A glycine sits where one helix of the target, a bacterial peroxiredoxin, turns toward a strand. With no side chain to cover it, its backbone lies open to the antibody Fv examined here. All the structures and binding effects that follow are computed, and none has been measured.

Target sequence: MEKWVLQVMTGENWEHVLMMVKQNLERVDLKVVALGKAVVPLFAPGKVRQAMEEAVANGLNLEICTVSMEGAGLSGAELPKGATAQPGLVAISEARQQGYTYFVVA

Starting Fv: VH: QVQLQESGPGLVKPSQTLSLSCTVSGGLMKVPNLSWSWIRQYPGKGLEWIGYIYKDGSTNYNPSLKSRITISQHTSENQFSLKLNSVTVADTAVYYCARIHRRHVNSAILDIWGQGTMVTVSS VL: QSVLTQPPSASGSPGQSVTISCTGTSSDIGAYNYVSWYQHHPGKAPKLIISENNKRASGVPDRFSGSKSGNTASLTVSGLQAEDEAEYYCSSLDTSGNVVFGGGTKLTVL

Modelled complex:
Amino acid sequence: MEKWVLQVMTGENWEHVLMMVKQNLERVDLKVVALGKAVVPLFAPGKVRQAMEEAVANGLNLEICTVSMEGAGLSGAELPKGATAQPGLVAISEARQQGYTYFVVA
Amino acid sequence: QVQLQESGPGLVKPSQTLSLSCTVSGGLMKVPNLSWSWIRQYPGKGLEWIGYIYKDGSTNYNPSLKSRITISQHTSENQFSLKLNSVTVADTAVYYCARIHRRHVNSAILDIWGQGTMVTVSS
Amino acid sequence: QSVLTQPPSASGSPGQSVTISCTGTSSDIGAYNYVSWYQHHPGKAPKLIISENNKRASGVPDRFSGSKSGNTASLTVSGLQAEDEAEYYCSSLDTSGNVVFGGGTKLTVL
Repeated sequence: MEKWVLQVMTGENWEHVLMMVKQNLERVDLKVVALGKAVVPLFAPGKVRQAMEEAVANGLNLEICTVSMEGAGLSGAELPKGATAQPGLVAISEARQQGYTYFVVA
Repeated sequence: QVQLQESGPGLVKPSQTLSLSCTVSGGLMKVPNLSWSWIRQYPGKGLEWIGYIYKDGSTNYNPSLKSRITISQHTSENQFSLKLNSVTVADTAVYYCARIHRRHVNSAILDIWGQGTMVTVSS
Repeated sequence: QSVLTQPPSASGSPGQSVTISCTGTSSDIGAYNYVSWYQHHPGKAPKLIISENNKRASGVPDRFSGSKSGNTASLTVSGLQAEDEAEYYCSSLDTSGNVVFGGGTKLTVL
């Protein structure tokens, strides 16, 4: 069983990330870690948040970097449904210790 | 909007096989991070886990029931099933199906439950 | 016998706080396994309220909180309301991947 962790760093890549999730959610143990400016669209009403909440509802694991949230003024903001939050590099390190293949979506 | 619904007979005679089905609607079943579980509650007692099945068909069963349990998936029909052999009055319970969402290897989260179906084992 | 140990009952008056304990062993909670909490009103489906020791499920009021230390998890319900009267179950994995439950705690709001 393939296991992937996708690191997402910028808000410009969400359309690509959503396509990768749609194509792989049923065949890969899939984790997405949002860092940097990529966190911002997840906290606004819109297509990115809605699509990611739907993916999480269907088994995607979404983690959001708390350090990046703080830098964006989003500390204490309500997470997308079913997402979790922790320092993003900790999330990546933990996933790699569990055997996830690491990809950066730039 | 993902929903689970149990179905099956409410009355089963001793020594027969209890067969239940769970229909998954509004969501995907064939996802590696999800597994599909049966739980029961005997009258006046707590919850007892029966077992779960992964996308690949591998199962994990409660050791106390393992010799009598078969859990199967029917993903083309968005269903999974429980068979419990050689039932007795002690198997009278409310049976729930539930989805397990696994975010970590050390976690099993029963995040969506069916309404439950009462099964009475009686002559 | 349930694998995880909970008090069989707990009670409090409206507005008070109640804490329900869940004690496991080194083969489940103590083996770094996460704890979930479920609320069960008679005649309804059980409902996830806390996952991963302290994470509230969507739609669960912030008066519900969870913690874990060593082999013991705790669920705290503050600002008790009448609708909080229910059975509460803790759950975890054991080292063999089995799902284990506590025996349940019947919470009464006086």

Residues are numbered sequentially along each chain, with no antibody numbering scheme. The glycine is target G59. The heavy-chain CDR-H1 loop lies across it and the target loop from L25 to V28, while CDR-H3 reaches the strand residues N61 and T84. Each variant is compared with the parent sequence, the best design up to that point.

## Heavy-chain N33L

It seems from the prediction that N33L, placed in the parent sequence, is highly unfavorable to binding. In CDR-H1, N33 rests against target D29 and hydrogen-bonds to the backbone of L30 and G59. With leucine, no reliable bound arrangement emerges. Leucine is similar in size but lacks the amide, so it probably leaves those backbone groups without a partner. N33 stays.

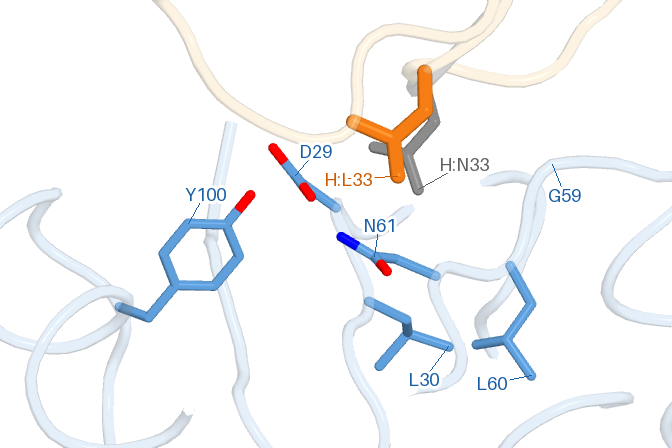
Heavy-chain N33L near target D29, L30 and G59, with the old side chain gray, the new one orange and target residues blue. Throughout, dashed lines are the polar contacts of just the one model drawn; the text goes by what most predictions agree on, which may be fewer bonds.

## Heavy-chain V31A

Taken alone, the V31A variant may well bind less tightly than the parent sequence, the prediction suggests. V31, also in CDR-H1, packs against target L25, whereas alanine only grazes L25, E26, N58 and G59. Heavy-chain K30 gains contact with E26, but heavy-chain L28 loses N58. Alanine is apparently too small to fill this hydrophobic contact, and valine is kept.

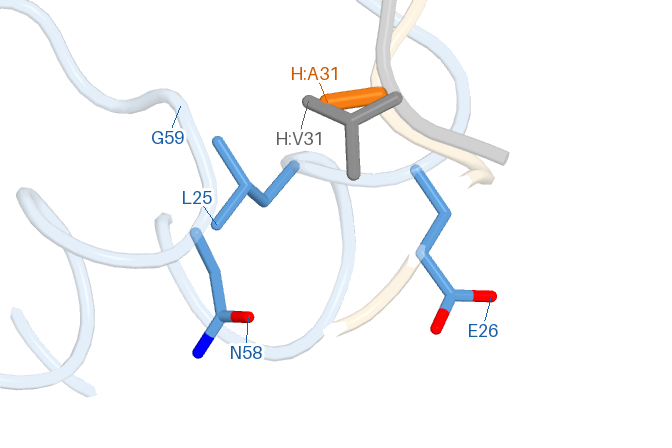
Heavy-chain V31A beside target L25, E26, N58 and G59.

## Heavy-chain P32F

Given P32F, the variant is expected to fall far short of the parent sequence in binding. P32 nestles against target M1 and the stretch from E26 to D29. The phenylalanine variant cannot be placed on the target with confidence. Proline is compact and restricts its own backbone, so a large aromatic group could both crowd the site and loosen CDR-H1. The edit is dropped.

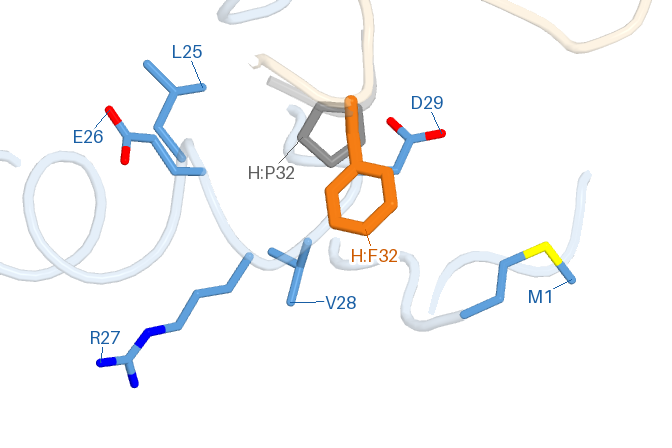
Heavy-chain P32F beside target M1 and L25 through D29.

## Heavy-chain P32D

For the P32D variant, predicted binding deteriorates sharply. The close fit of proline against target M1 and E26 through D29 again gives way to an uncertain complex. Aspartate would bring negative charge near E26 and D29. Since a bulky neutral residue and a small acidic one both fare badly, the likely common cause is losing proline's shape and rigidity. P32 remains.

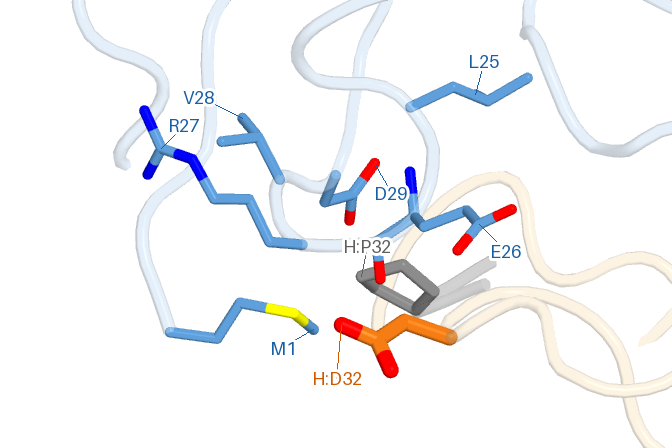
Heavy-chain P32D with target M1 and L25 through D29.

## Heavy-chain V31F

Once V31F is introduced, the Fv is predicted to bind more loosely. Phenylalanine keeps valine's contact with target L25 and adds E26 and N58. Heavy-chain K30 forms a salt bridge with E26, and heavy-chain N33 a hydrogen bond with D29. However, heavy-chain L28 loses its packing on E26 and N58 and its backbone hydrogen bond to N58.

Both alanine and phenylalanine disturb L28, which suggests that valine is the size that lets its neighbor settle. V31 is retained.

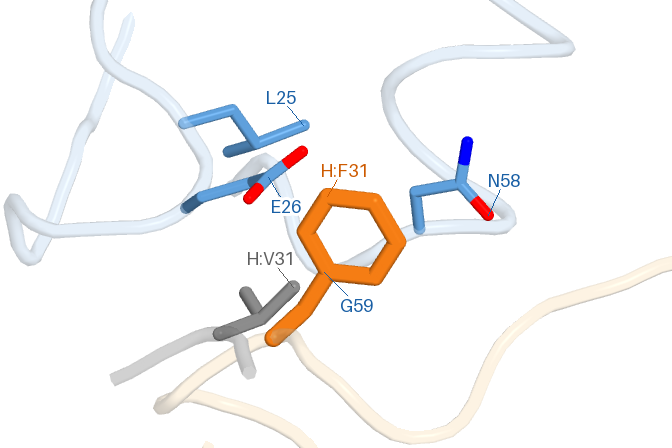
Heavy-chain V31F next to target L25, E26, N58 and G59.

## Light-chain D94T

In the model, D94T seems inconsequential for binding when placed in the parent sequence. Neither aspartate nor threonine at this CDR-L3 position makes lasting contact with the target. Heavy-chain P32 loses its contact with target R27, at no evident cost. The edit is not carried forward.

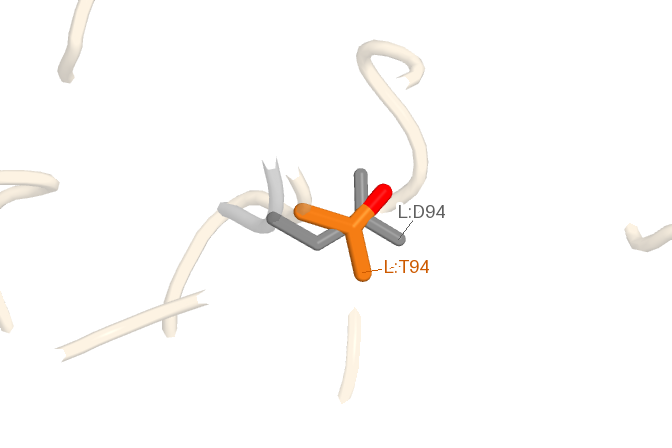
Light-chain D94T, with no target residue near enough to draw.

## Heavy-chain L34K

On its own, the L34K variant is predicted to bind far less tightly than the parent sequence. L34 in CDR-H1 lies against target G59, and lysine yields no dependable complex. A nonpolar side chain can sit closely over a glycine, whereas a charged amine would probably have to shed water there without compensation. Leucine stays.

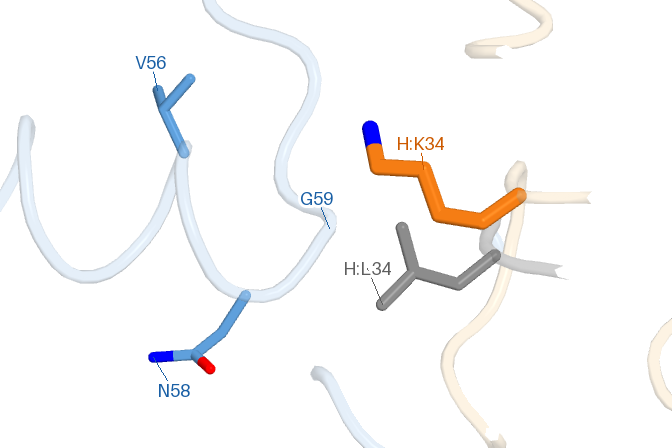
Heavy-chain L34K near target V56, N58 and G59.

## Heavy-chain H101R

Given H101R, the variant is expected to surpass the parent sequence in binding. In CDR-H3, H101 packs against target G59 and hydrogen-bonds to N61. Arginine preserves both interactions and adds hydrogen bonds to the backbone of V56 and L60. The backbone of heavy-chain R103 also gains a hydrogen bond to target K31.

The end of a helix exposes carbonyl oxygens, and arginine's long reach and hydrogen-bond donors plausibly suit them. This variant becomes the parent sequence.

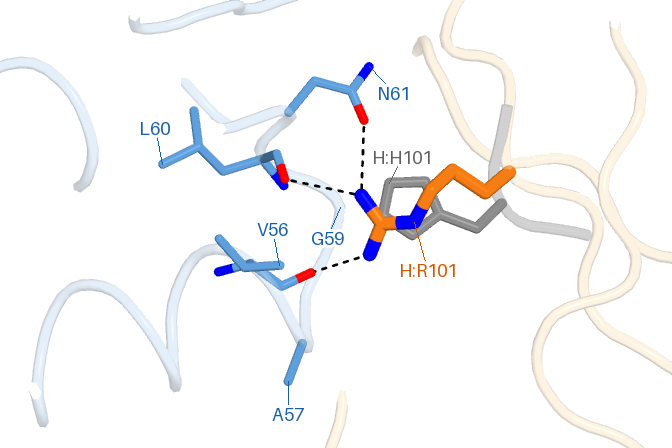
Heavy-chain H101R among target V56, A57, G59, L60 and N61.

## Heavy-chain R103M

For the R103M variant, computed binding deteriorates greatly. Yet methionine, like arginine at this CDR-H3 position, packs against target N61 and T84 and keeps the backbone hydrogen bond to K31. The contacts therefore do not explain the loss. Arginine's charge or polar tip may supply something that packing alone cannot. R103 is kept.

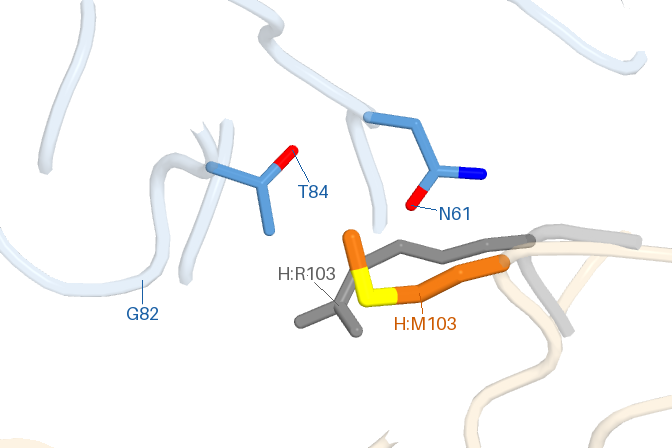
Heavy-chain R103M beside target N61, G82 and T84.

## Light-chain D28N

With D28N in place, the Fv is predicted to bind as before. This CDR-L1 position has no persistent contact with the target as either aspartate or asparagine, so removing its charge appears to matter little. The parent sequence is unchanged.

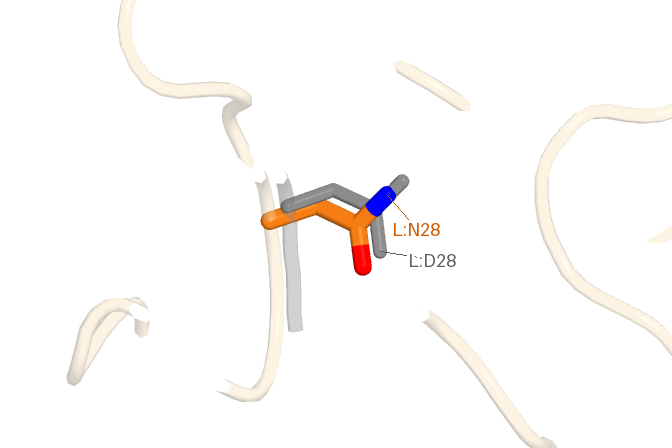
Light-chain D28N, with no target residue within drawing range.

## Heavy-chain N33G

N33G, placed in the parent sequence, appears unfavorable to predicted binding. Here the asparagine packs against target D29 and hydrogen-bonds to the G59 backbone. Glycine loses that bond and only brushes D29. The penalty is milder than it was for leucine in the earlier parent sequence, perhaps because a gap is easier to tolerate than a nonpolar group against polar backbone. Both results point to the amide, and N33 remains.

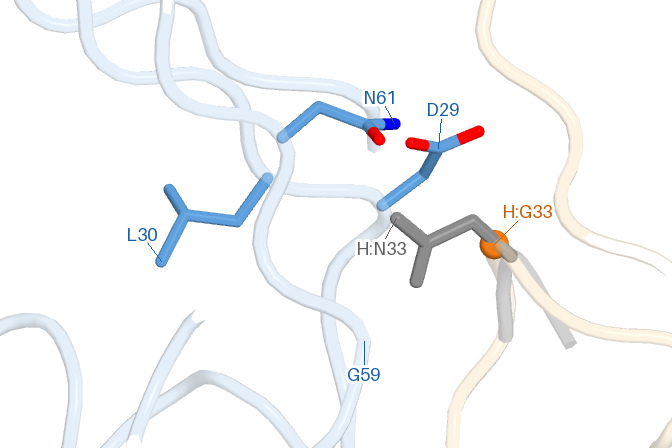
Heavy-chain N33G near target D29, L30, G59 and N61.

## Heavy-chain L28E

By itself, the L28E variant may well bind less tightly than the parent sequence, according to the model. L28 in CDR-H1 packs against target E26 and N58, and its backbone hydrogen-bonds to N58. Glutamate retains only the E26 contact, which brings two negative charges together. Heavy-chain V2 also loses contact with target A57, and heavy-chain N33 with D29. Repulsion probably unsettles this edge of the interface, and the edit is discarded.

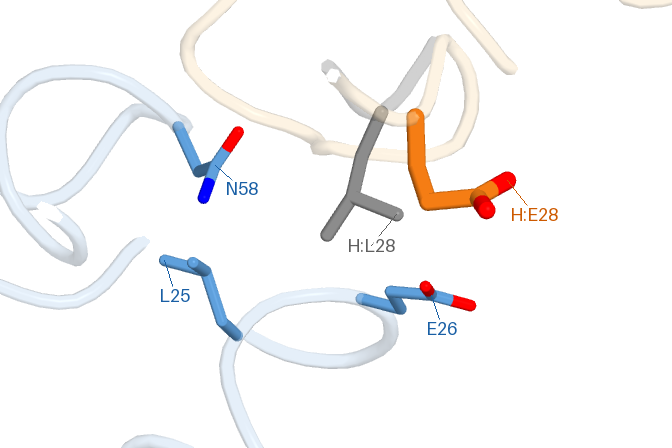
Heavy-chain L28E beside target L25, E26 and N58.

## Heavy-chain K55G

Given K55G, the variant is expected to roughly equal the parent sequence in binding. From CDR-H2, K55 hydrogen-bonds to the backbone of target E26, while glycine makes no steady contact. A flexible lysine may gain little from a bond that water can also supply, so being in contact need not mean contributing much. With no gain from the edit, K55 stays.

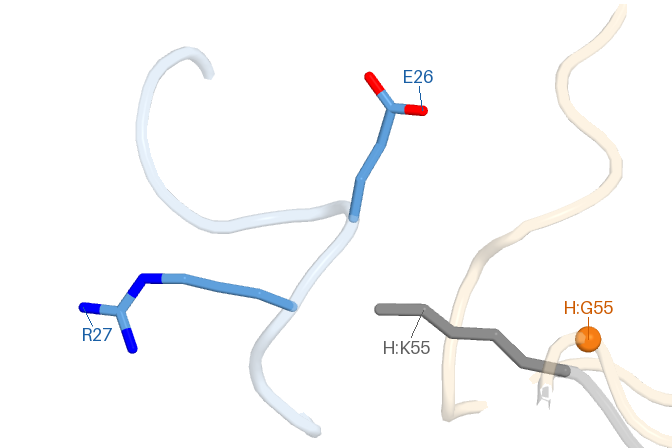
Heavy-chain K55G near target E26 and R27.

## Heavy-chain R99V

For the R99V variant, predicted binding drops steeply. R99, at the base of CDR-H3, hydrogen-bonds to the backbone of target A57 near the helix end. With valine, the model settles on no trustworthy binding arrangement. Valine has neither the reach nor the donors for that bond, and it may also support the loop differently. Arginine is retained.

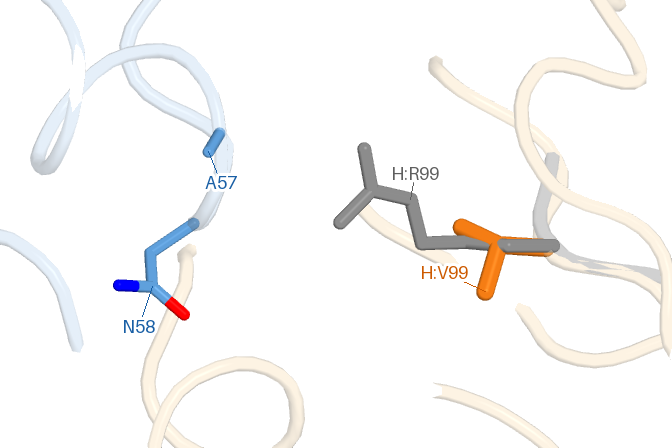
Heavy-chain R99V, laid onto the earlier design's pose, with target A57 and N58.

## Heavy-chain I109E

Once I109E is made, the Fv is predicted to bind more tightly. Neither isoleucine nor glutamate at this CDR-H3 position touches the target consistently, but heavy-chain R103 gains a hydrogen bond to the backbone of target G82. The effect looks indirect: glutamate might help arrange this arginine-rich loop, although the contacts do not show how. The variant, carrying H101R and I109E, becomes the parent sequence.

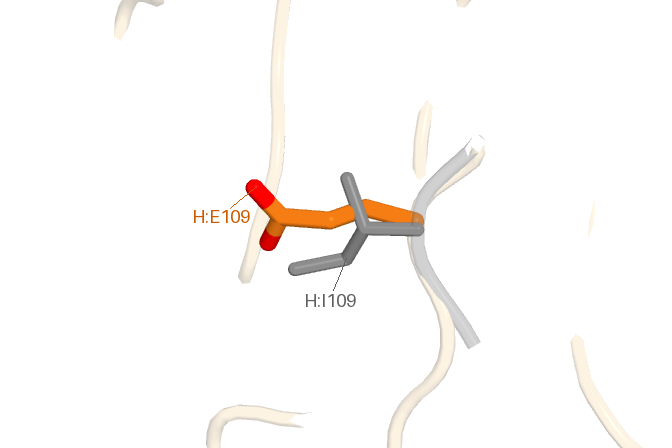
Heavy-chain I109E, with no target residue close enough to show.

## Heavy-chain R102N

The prediction suggests that R102N, placed in the parent sequence, is unfavorable to binding. Arginine and asparagine at this CDR-H3 position make the same backbone hydrogen bond to target N61. In the variant, however, light-chain E52 lies close to target E63. Arginine's positive charge may ordinarily buffer these acidic groups or keep them apart. R102 stays.

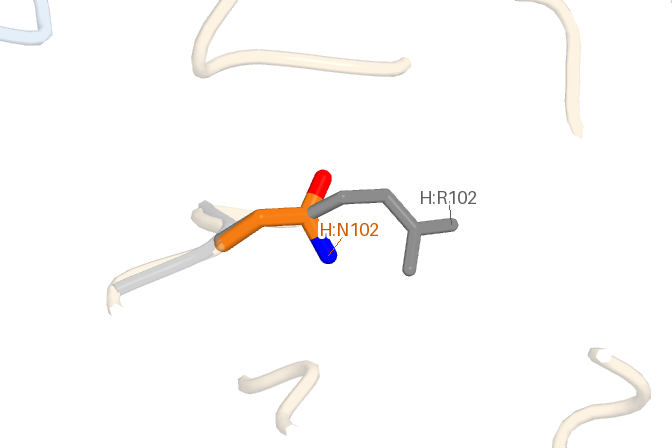
Heavy-chain R102N, with no target residue near enough to include.

## Heavy-chain R101H

Taken alone, the R101H variant is predicted to bind far less tightly than the parent sequence. The restored histidine still packs against target G59 and hydrogen-bonds to N61, and it adds a bond to the G59 backbone. It gives up arginine's packing on V56 and its bonds to the V56 and L60 backbone, while heavy-chain R103 loses its bond to K31. The reversal supports the value of arginine's reach, now with E109 present, and R101 is kept.

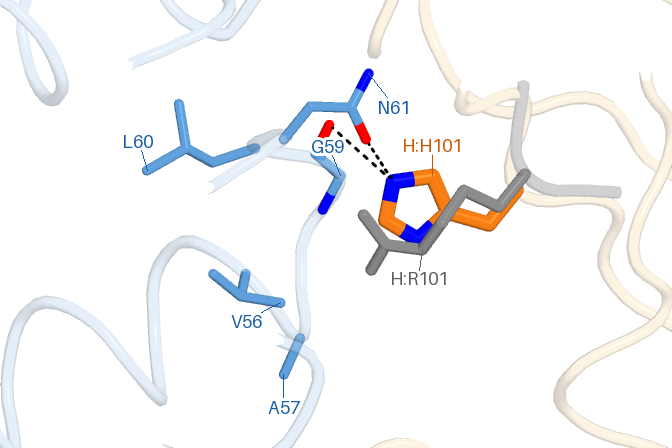
Heavy-chain R101H among target V56, A57, G59, L60 and N61.

## Heavy-chain R103A

Given R103A, the variant is expected to bind much more weakly than the parent sequence. Alanine keeps the backbone hydrogen bond to target K31 but loses the packing on N61 and T84 and the bond to G82. Heavy-chain N33 also loses its contacts with D29 and L30. Since methionine preserved the packing and still fared badly, the position seems to need arginine's polar, charged end. The edit is not adopted.

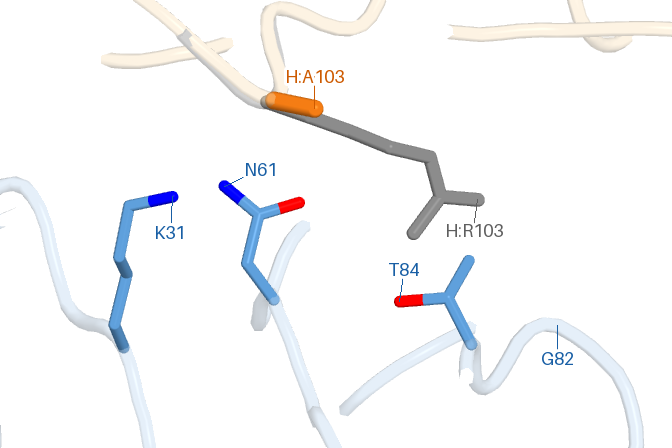
Heavy-chain R103A with target K31, N61, G82 and T84.

## The resulting design

The best design carries heavy-chain H101R and I109E and is predicted to bind far better than the starting Fv. In its confidently modelled interface, heavy-chain V105 also packs against target Q98, and light-chain S58 meets K81 and hydrogen-bonds to the G82 backbone.

Final Fv: VH: QVQLQESGPGLVKPSQTLSLSCTVSGGLMKVPNLSWSWIRQYPGKGLEWIGYIYKDGSTNYNPSLKSRITISQHTSENQFSLKLNSVTVADTAVYYCARIRRRHVNSAELDIWGQGTMVTVSS VL: QSVLTQPPSASGSPGQSVTISCTGTSSDIGAYNYVSWYQHHPGKAPKLIISENNKRASGVPDRFSGSKSGNTASLTVSGLQAEDEAEYYCSSLDTSGNVVFGGGTKLTVL

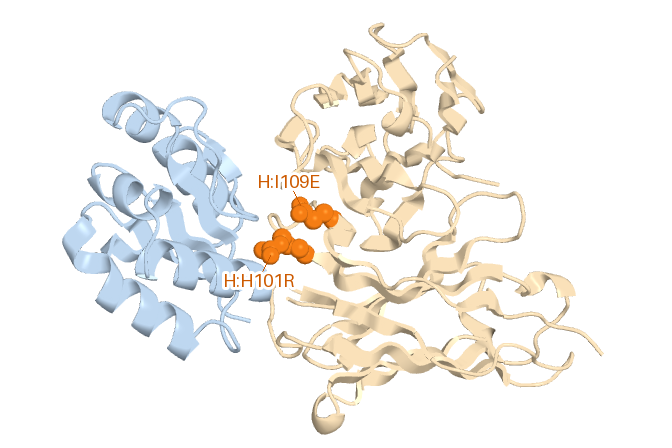
The whole final complex, with the target pale blue, the Fv pale orange and side chains that differ from the start as orange spheres.

## What this target wants

The predictions favor a binder that supplies hydrogen bonds to the exposed backbone around target G59. On the heavy chain, that means arginine at 99 for A57, arginine at 101 for V56 and L60, and asparagine at 33 for L30 and G59. They also favor arginine at 103, lying across N61 and T84 toward G82, arginine at 102, and glutamate at 109 as apparent indirect support.

In CDR-H1, they favor closely fitting nonpolar residues: leucine at 28 against target E26 and N58, valine at 31 against L25, proline at 32 against M1 and E26 through D29, and leucine at 34 over G59. Heavy-chain 55 and light-chain 28 and 94 tolerate the edits tried.

The changes to avoid, by these predictions, are negative charge beside target E26, a charged group in place of heavy-chain L34, a much smaller or larger residue at heavy-chain 31, and loss of heavy-chain P32, the N33 amide or any of these CDR-H3 arginines.